The target is transketolase from Pseudomonas: MVVVSSAALPEILSIGLHAALEGWNEVAHLHVQDMDGLQANWLTAGDGQRTLAAESACEASALLRAVSKRCYLLDLESDGQVRLAWLGSVCGHELRCLQLDPALNRQGSPVTQVEQVVDVARMLVKRILEERFLAV

The starting antibody Fv, numbered sequentially along its heavy (H:) and light (L:) chains, with target residues left unprefixed: VH: QLQLQESGPGLVKPSETLTLTCTVSGGSINVYGNLLVWIRQPPGKGLEWIGHIYDNGKTKYNPSLKSRVTVSVDTSKNQFSLKLNSVAATDTALYYCARYDYDEDGYGYLIWGQGTLVTVSS VL: QSALTQPASVSGSPGQSITISCTGTSSDVVRYYSVSWYQQHPGKAPELMIYKDSTRPSGVSDRFSGSKSGNTASLTISGLQAEDEADYYCSSLTGYGRLVFGGGTKLTVL

Co-folded model of the target and the binder:
């Protein structure tokens, strides 16, 4: 599965997430620094100009094309936002959102929030494995 | 305020191990999310990231150096260290320690040490 | 070669404005990640001038400004002064924890 974060999260959270997820073979971390630019590029590529050049210029498609269709995207958002939820429509991956609190001087410390992401990721990996057993 | 100071030998023989220590003063070395970083600069050349250690003890190294590099932390001494094995003349450089710190909003930059020249020569 | 490309040198006369560019050699470095700029005088350690693409830390002259467009970040120095003569490095820390430096730009004040 893939955990997705962006520049909407403070750098301390995105770096903390990377450090926590490092070496976990079932989970990849995708960090999108310029999410508005990525979305604008995606909208332009799909804006009725369906040429080979326009499709090859879609950066979101290039990022997600190598990701297995059976994987979840876990989209990390804040303040009720869903700014990256459109990634679920790029290559057809199932997407789940998790709301984080970017106010680092409040009760939701960076450590606690990173642990919450890890717990959700563990649950989604387990669900993928259970679906495989049911299909057999 | 926060200051970083490199220490170690200025001269190392080829094939030996270079060991440098960075002493952190004006603050604790053990701060969540900070990176403790080693960077070098060969004479007349640019800056090269060697590697760093996260606050959770995991490390990330420059792939070109990864087989020879170890970074470690001693929190009781407020120090972190670089070991570079099997040095050659091409490892002659200014060596900097640094720390990646974050502002109030959680966005960061490097705070640099003074640098120490290491010469690899017979 | 570095993942960040800078011109090897730039020059200007006192009072002029100059711009130093920093371009990602792939599309995923400068465009998606924050860029910082460091000034290094001869024999000295690098010193932070700009971070978060355009943020000036306290104590840095407002003659220094940063911007980003596409895969290119820029450092602009207005009202050029003799003490601005130094090497300038762009840098980025990716969300994957890779720290990258540009090759450096030598600024000469004529």
């Amino acid at each position: 599965m893939v955990v997705v974060s962006s520049a909407a999260l403070p750098e301390i959270l995105s770096i903390g997430l990377h450090a926590a997820l490092e070496g976990w073979n079932e989970v990849a971390h995708l960090h999108v620094q310029d999410m508005d630019g990525l979305q604008a590029n995606w909208l332009t590529a799909g804006d009725g100009q369906r040429t080979l050049a326009a499709e090859s210029a879609c950066e979101a498609s290039a990022l997600l094309r190598a990701v297995s269709k059976r994987c979840y995207l876990l989209d990390l958002e804040s303040d009720g936002q869903v700014r990256l939820a459109w990634l679920g429509s790029v290559c057809g991956h199932e997407l789940r959102c998790l709301q984080l609190d970017p106010a680092l001087n409040r009760q939701g410390s960076p450590v606690t929030q990173v642990e919450q992401v890890v717990d959700v990721a563990r649950m989604l990996v387990k669900r993928i494995l259970e679906e495989r057993f049911l299909a057999v | 305020q926060l200051q970083l100071q490199e220490s170690g030998p200025g001269l190392v023989k080829p094939s030996e191990t270079l060991t440098l220590t960075c002493t952190v003063s004006g603050g604790s070395i053990n701060v969540y999310g900070n990176l403790l970083v080693w960077i070098r600069q060969p004479p007349g050349k640019g800056l090269e990231w060697i590697g760093h250690i996260y606050d959770n003890g995991k490390t990330k190294y420059n792939p070109s150096l990864k087989s020879r590099v170890t970074v470690s932390v001693d929190t009781s001494k407020n120090q972190f260290s670089l070991k570079l094995n099997s040095v050659a003349a091409t490892d002659t450089a200014l060596y900097y320690c640094a720390r990646y710190d974050y502002d109030e909003d959680g966005y960061g930059y490097l705070i640099w040490g003074q640098g120490t020249l290491v010469t690899v020569s017979s | 070669q570095s993942a960040l490309t800078q011109p090897a040198s730039v020059s200007g006369s006192p009072g002029q404005s100059i711009t130093i560019s920093c371009t990602g050699t792939s599309s995923d470095v400068v465009r998606y990640y924050s860029v910082s700029w460091y000034q290094q005088h001869p024999g000295k350690a690098p010193e932070l001038m700009i971070y978060k693409d355009s943020t000036r830390p306290s104590g840095v002259s407002d003659r220094f400004s940063g911007s980003k467009s596409g895969n290119t970040a820029s450092l602009t120095i207005s009202g050029l002064q003799a003490e601005d003569e130094a090497d300038y490095y762009c840098s980025s820390l990716t969300g994957y924890g890779r720290l990258v430096f540009g090759g450096g730009t030598k600024l000469t004040v004529l």

Nothing here was measured; all structures and effects on binding are a model's predictions.

Q: H:Lys60 (CDR-H2) forms a salt bridge with Glu22, while L:Tyr32 (CDR-L1) touches Leu38 and hydrogen-bonds to Gln33 and Glu59. True or false: H:K60N + L:Y32Q weakens binding?

A: True, predicted binding weakens. H:Asn60 has no lasting contact and L:Gln32 only rests against Gln33. Losing either the charge or the ring could be responsible.

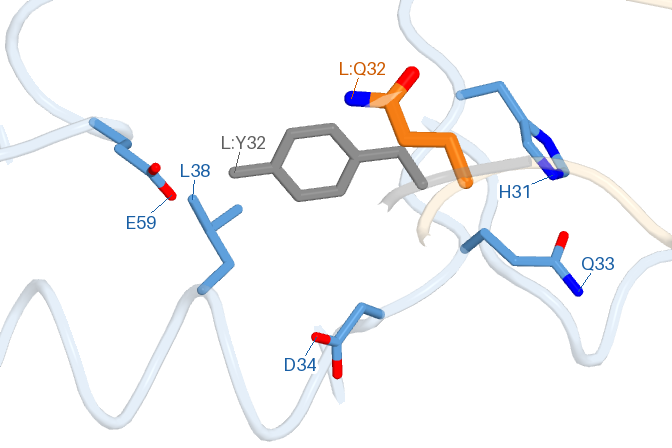
L:Y32Q, with the old side chain gray, the new one orange, and target residues including Gln33, Leu38 and Glu59 blue. Here and below, any dashes link polar atoms that lie close in one sampled model; the discussion ignores those that don't recur across predictions.

Q: H:Tyr32 (CDR-H1) lies against Ile12, Pro110 and Val111, and H:Asp105 (CDR-H3) grazes Pro10. Does H:Y32H + H:D105I make the binder stick better?

A: No, modelled binding is much worse. H:His32 trades that nonpolar patch for Gln107, and H:Ile105 remains peripheral. Histidine may be too polar for the patch, though neither edit is isolated.

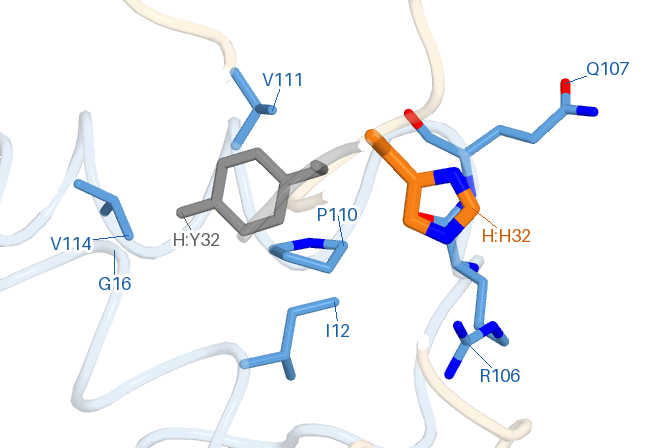
H:Y32H with Ile12, Gln107, Pro110 and Val111.

Q: In CDR-L1, L:Tyr32 meets Gln33, Leu38 and Glu59, and L:Tyr33 leans on His31. How does L:Y32S + L:Y33H fare against the incumbent, the best design so far?

A: It is predicted to fare worse. L:Ser32 holds only Gln33, and L:His33 merely brushes His31 and Gln33. The smaller side chains probably cover this surface poorly.

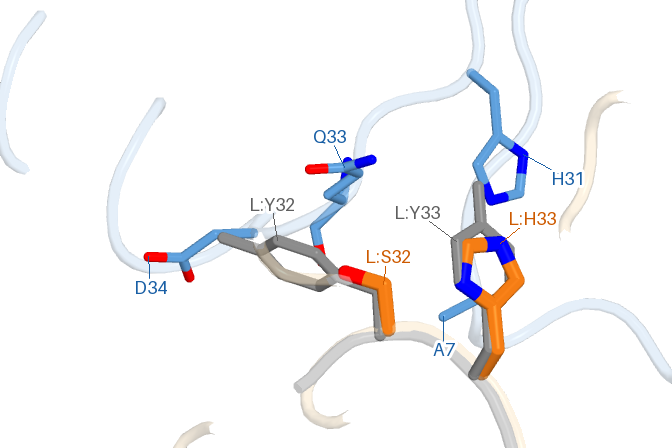
L:Y32S + L:Y33H with His31, Gln33 and Asp34, the old binder overlaid on the new pose.

Q: L:Gly97 (CDR-L3) just reaches His18. After L:G97K, does the binder attach better?

A: No, it is expected to attach about as before, so the incumbent stays. L:Lys97 finds no stable partner. New L:Tyr96 packing against Ser14 and Ile15 may offset contacts lost in CDR-L1.

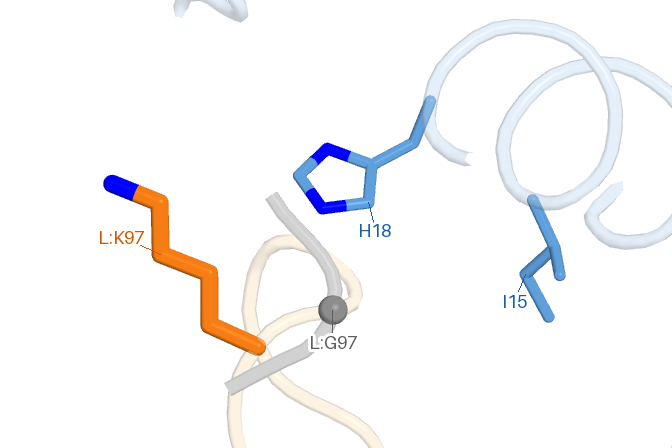
L:G97K with Ile15 and His18.

Q: H:Tyr100 (CDR-H3) hydrogen-bonds to Glu11, and L:Arg31 (CDR-L1) pairs with Glu59. True or false: H:Y100R + L:R31S makes a weaker binder?

A: True, far weaker in the prediction. The binder cannot be placed reliably, so contacts cannot show which edit is responsible.

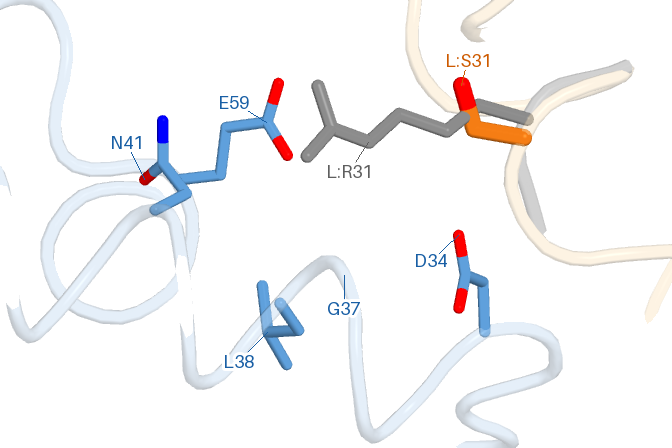
L:R31S overlaid on the earlier pose, with Asp34, Leu38 and Glu59.

Q: H:Lys60 pairs with Glu22. Does H:K60R help the binder stick?

A: No, computed binding is far worse. H:Arg60 keeps the salt bridge and adds a hydrogen bond to His18, but H:Tyr107 loses Ala7 and L:Arg31 loses Glu59. The bulkier group may shift the whole binder.

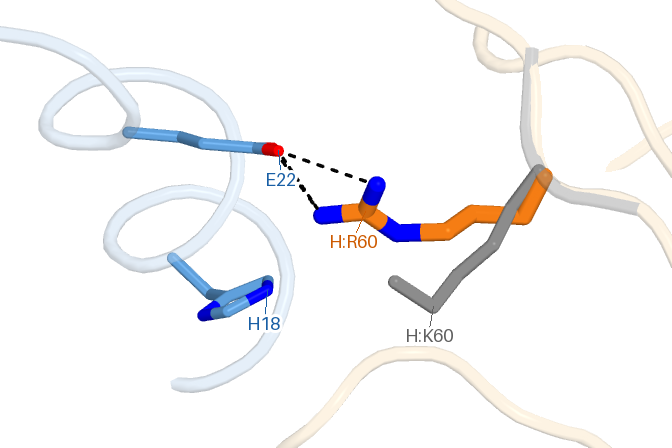
H:K60R with His18 and Glu22, the old binder overlaid on the new pose.

Q: H:Lys58 (CDR-H2) hydrogen-bonds to the backbone of Ala19 and Glu22, and L:Gly95 (CDR-L3) skims His18 and His29. How does H:K58Q + L:G95N fare?

A: It fares worse in the model. H:Gln58 retains only Ala19. L:Asn95 engages His18 and His31, which apparently fails to repay the losses at Glu22 and in CDR-L1.

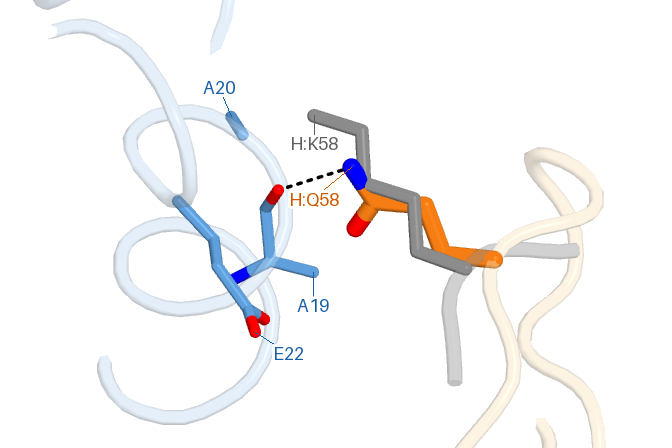
H:K58Q with Ala19, Ala20 and Glu22.

Q: H:Tyr32 covers Ile12, Pro110 and Val111, and the backbone of L:Tyr96 (CDR-L3) bonds to His18. After H:Y32F + L:Y96K, is attachment better?

A: Yes, predicted attachment improves, and this variant becomes the incumbent. H:Phe32 keeps the patch and adds Gly16, while L:Lys96 makes no persistent contact. Dropping the hydroxyl plausibly suits the nonpolar site, though either edit could contribute.

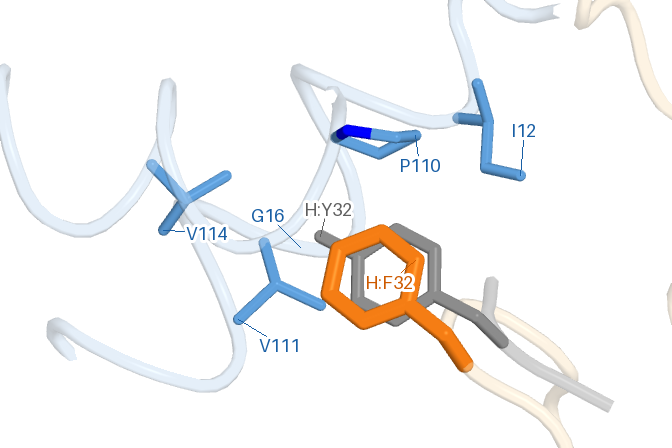
H:Y32F with Ile12, Gly16, Pro110 and Val111.

Q: H:Phe32 now occupies that patch, and H:Gly106 (CDR-H3) bonds backbone to backbone with Glu11 and Ile12. True or false: H:F32Y + H:G106D weakens binding?

A: True, modelled binding falls sharply. H:Tyr32 touches only Ile12. H:Asp106 gains a salt bridge with the target's Arg106 but loses the Glu11 bond. The new charge pair seemingly cannot make up for poorer fit.

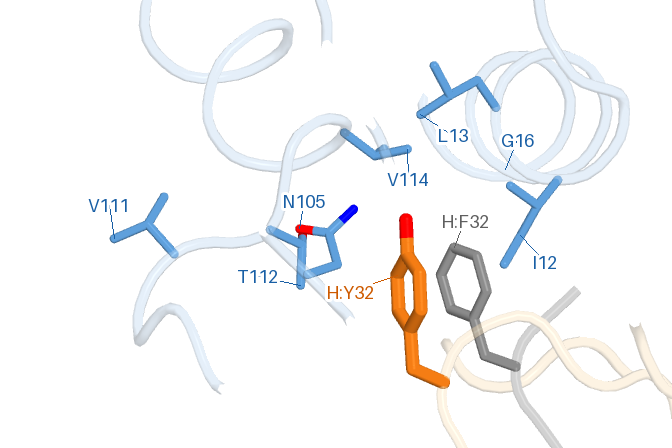
H:F32Y with Ile12, Gly16 and Val111.

Q: L:Ser34 (CDR-L1) lightly contacts Gln33. Does L:S34D make the binder stick better?

A: No, predicted binding worsens. L:Asp34 hydrogen-bonds to Gln33 but sits near Glu11, and the negative charges probably repel.

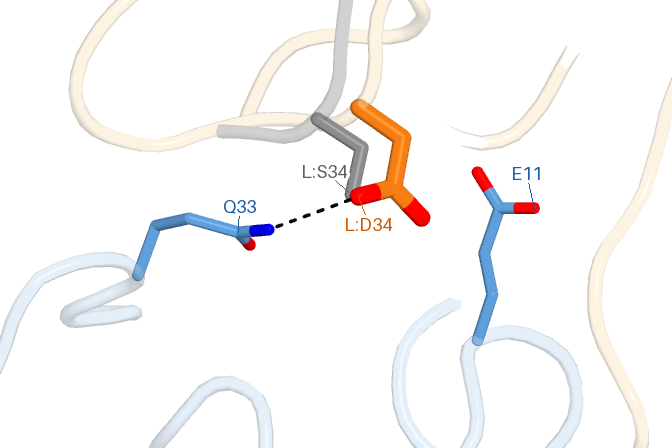
L:S34D with Glu11 and Gln33.

Q: H:Gly106 holds Glu11 and Ile12 through its backbone. How does H:G106N compare with the incumbent?

A: It is predicted to fare about equally and is not kept. H:Asn106 preserves those bonds and rests on Ile12, suggesting that the backbone does the main work here.

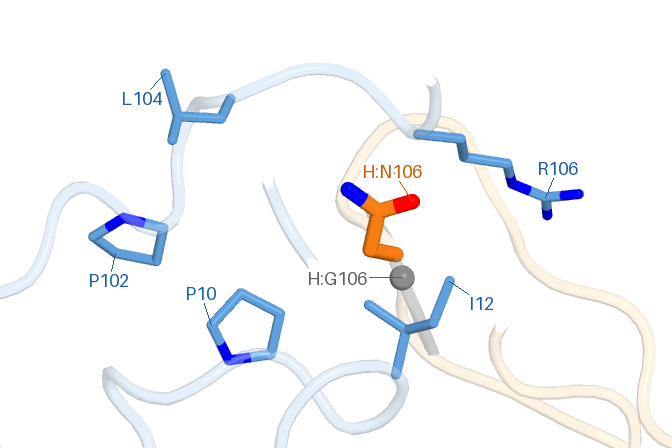
H:G106N with Pro10, Ile12 and Arg106.

Q: H:Tyr107 (CDR-H3) bonds to Ala7's backbone and covers Pro10 and Glu11, while L:Arg31 pairs with Asp34 and Glu59. After H:Y107G + L:R31S, does the binder attach better?

A: No, it is expected to attach far less well. No dependable pose emerges. Glycine removes a ring and may loosen the loop, but this variant cannot separate the edits.

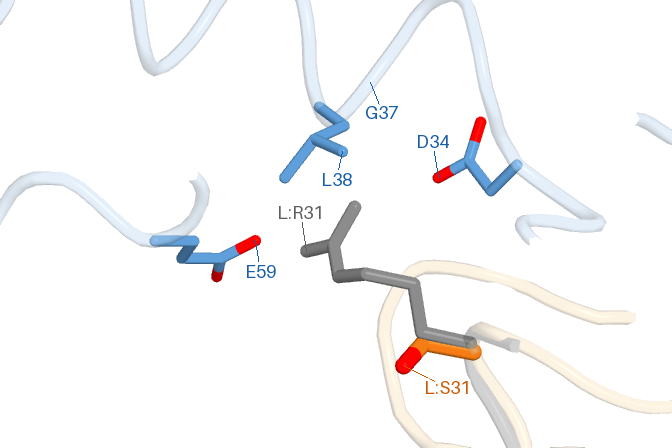
L:R31S superposed on the earlier pose, with Asp34, Leu38 and Glu59.

Q: H:Phe32 sits against Ile12, Gly16, Pro110 and Val111. True or false: H:F32S makes a weaker binder?

A: True, predicted binding is much weaker. The model finds no convincing placement, probably because serine is too small and polar to cover this patch.

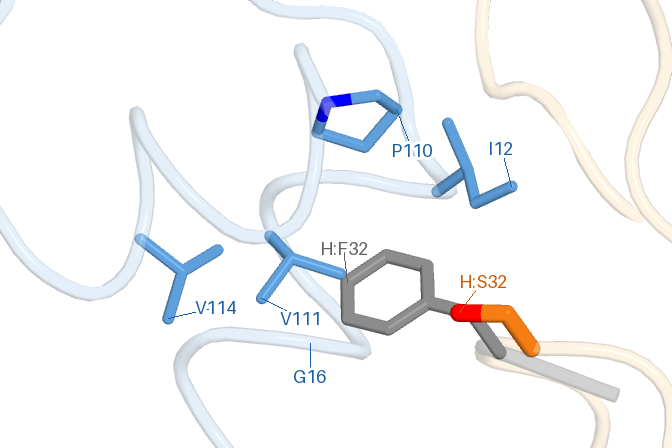
H:F32S overlaid on the earlier pose, with Ile12, Pro110 and Val111.

Q: L:Arg31 forms salt bridges with Asp34 and Glu59. Does L:R31S alone make the binder stick better?

A: Yes, computed binding improves, and the edit joins the incumbent. L:Ser31 only grazes His31, but H:Phe32 gains Val114, H:Tyr100 gains Ile15 and L:Tyr33 gains Glu11, while H:Leu35 and H:Tyr54 lose some packing. Releasing the salt bridges may let the binder settle differently. The earlier losses involving L:R31S therefore more likely arose from H:Y100R and H:Y107G.

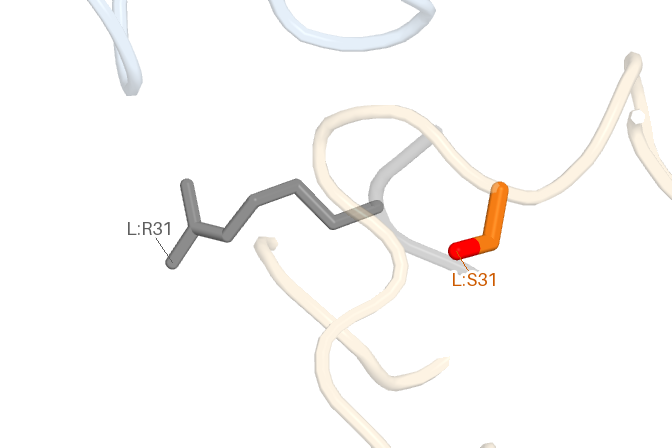
L:R31S, the old binder overlaid on the new pose, with no target residue near enough to draw.

Q: In CDR-L1, L:Val30 touches Val32 and Leu38, and L:Ser34 now hydrogen-bonds to Glu11. How does L:V30G + L:S34D fare?

A: It fares far worse in the prediction, with no trustworthy pose. Aspartate probably repels Glu11 again, and glycine may add to the damage by removing nonpolar packing.

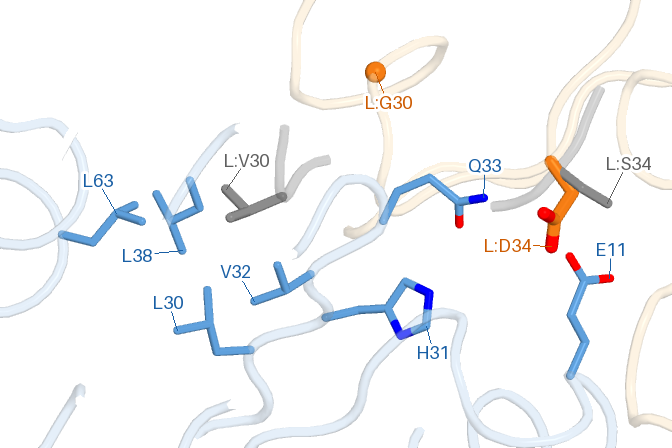
L:V30G + L:S34D overlaid on the earlier pose, with Glu11, Val32 and Leu38.

Q: H:Asn30 (CDR-H1) has no regular partner, and L:Gly97 skims His18. After H:N30S + L:G97I, is attachment better?

A: Yes, modelled attachment is better, and both edits are kept. H:Ser30 stays unengaged, while L:Ile97 nestles against Ile15 and His18. Elsewhere, H:Lys60 bonds to His18 and L:Val30 to Asp34. The added nonpolar packing is the likelier cause, though it is not tested alone.

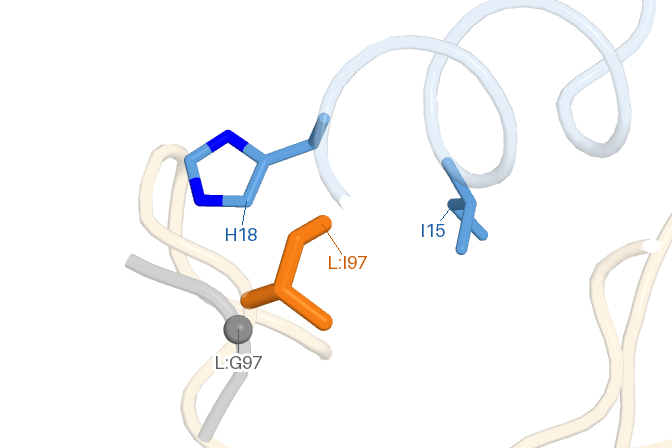
L:G97I with Ile15 and His18.

Q: H:Phe32 contacts Ile12, Gly16, Pro110, Val111 and Val114, and L:Ile97 meets Ile15 and His18. True or false: H:F32Y + L:I97L weakens binding?

A: True, predicted binding drops steeply. L:Leu97 keeps the same partners, but H:Tyr32 loses Gly16 and Val114, and some CDR-H2 contacts disappear. The hydroxyl again looks unwelcome, although leucine's different shape may also matter.

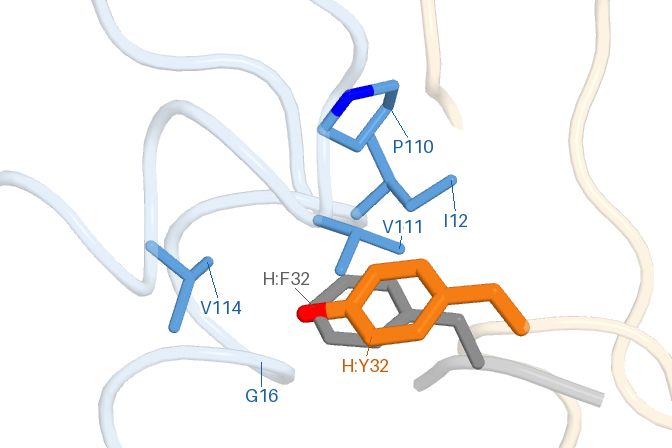
H:F32Y with Ile12, Gly16, Pro110, Val111 and Val114.

The best design overall carries H:N30S + H:Y32F + L:R31S + L:Y96K + L:G97I and is predicted to bind far better than the start: VH: QLQLQESGPGLVKPSETLTLTCTVSGGSISVFGNLLVWIRQPPGKGLEWIGHIYDNGKTKYNPSLKSRVTVSVDTSKNQFSLKLNSVAATDTALYYCARYDYDEDGYGYLIWGQGTLVTVSS VL: QSALTQPASVSGSPGQSITISCTGTSSDVVSYYSVSWYQQHPGKAPELMIYKDSTRPSGVSDRFSGSKSGNTASLTISGLQAEDEADYYCSSLTGKIRLVFGGGTKLTVL

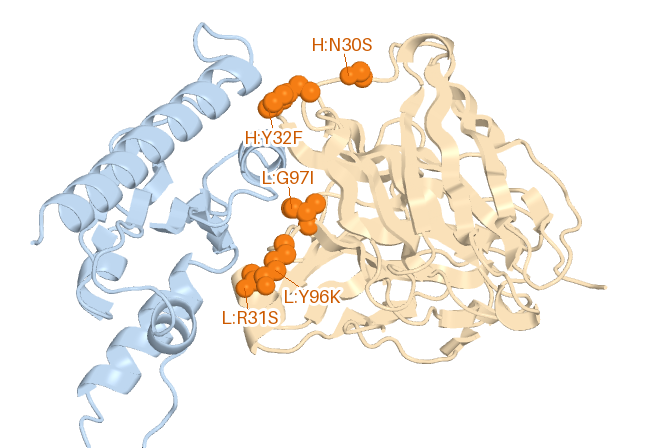
The final complex, with the target pale blue, the binder pale orange and side chains that differ from the start as orange spheres.

The predictions favor nonpolar cover for the target's helical surface: phenylalanine at H:32 against Ile12, Gly16, Pro110, Val111 and Val114, and probably isoleucine at L:97 against Ile15 and His18. They also favor keeping the tyrosines at H:100, H:107 and L:33 and the valine at L:30, although that evidence comes from paired edits.

Among the polar contacts, Glu11 is best met by neutral hydrogen-bond partners, namely L:Ser34 and the backbone of H:Gly106 and H:Gly108. Lysines at H:58 and H:60 suit the region around Glu22, and a small serine does better than arginine at L:31.

The predictions argue against smaller or more polar residues at H:32, an acid at L:34 and arginine at H:60. An extra salt bridge or hydrogen bond appears to be a poor trade when it disturbs the fit elsewhere.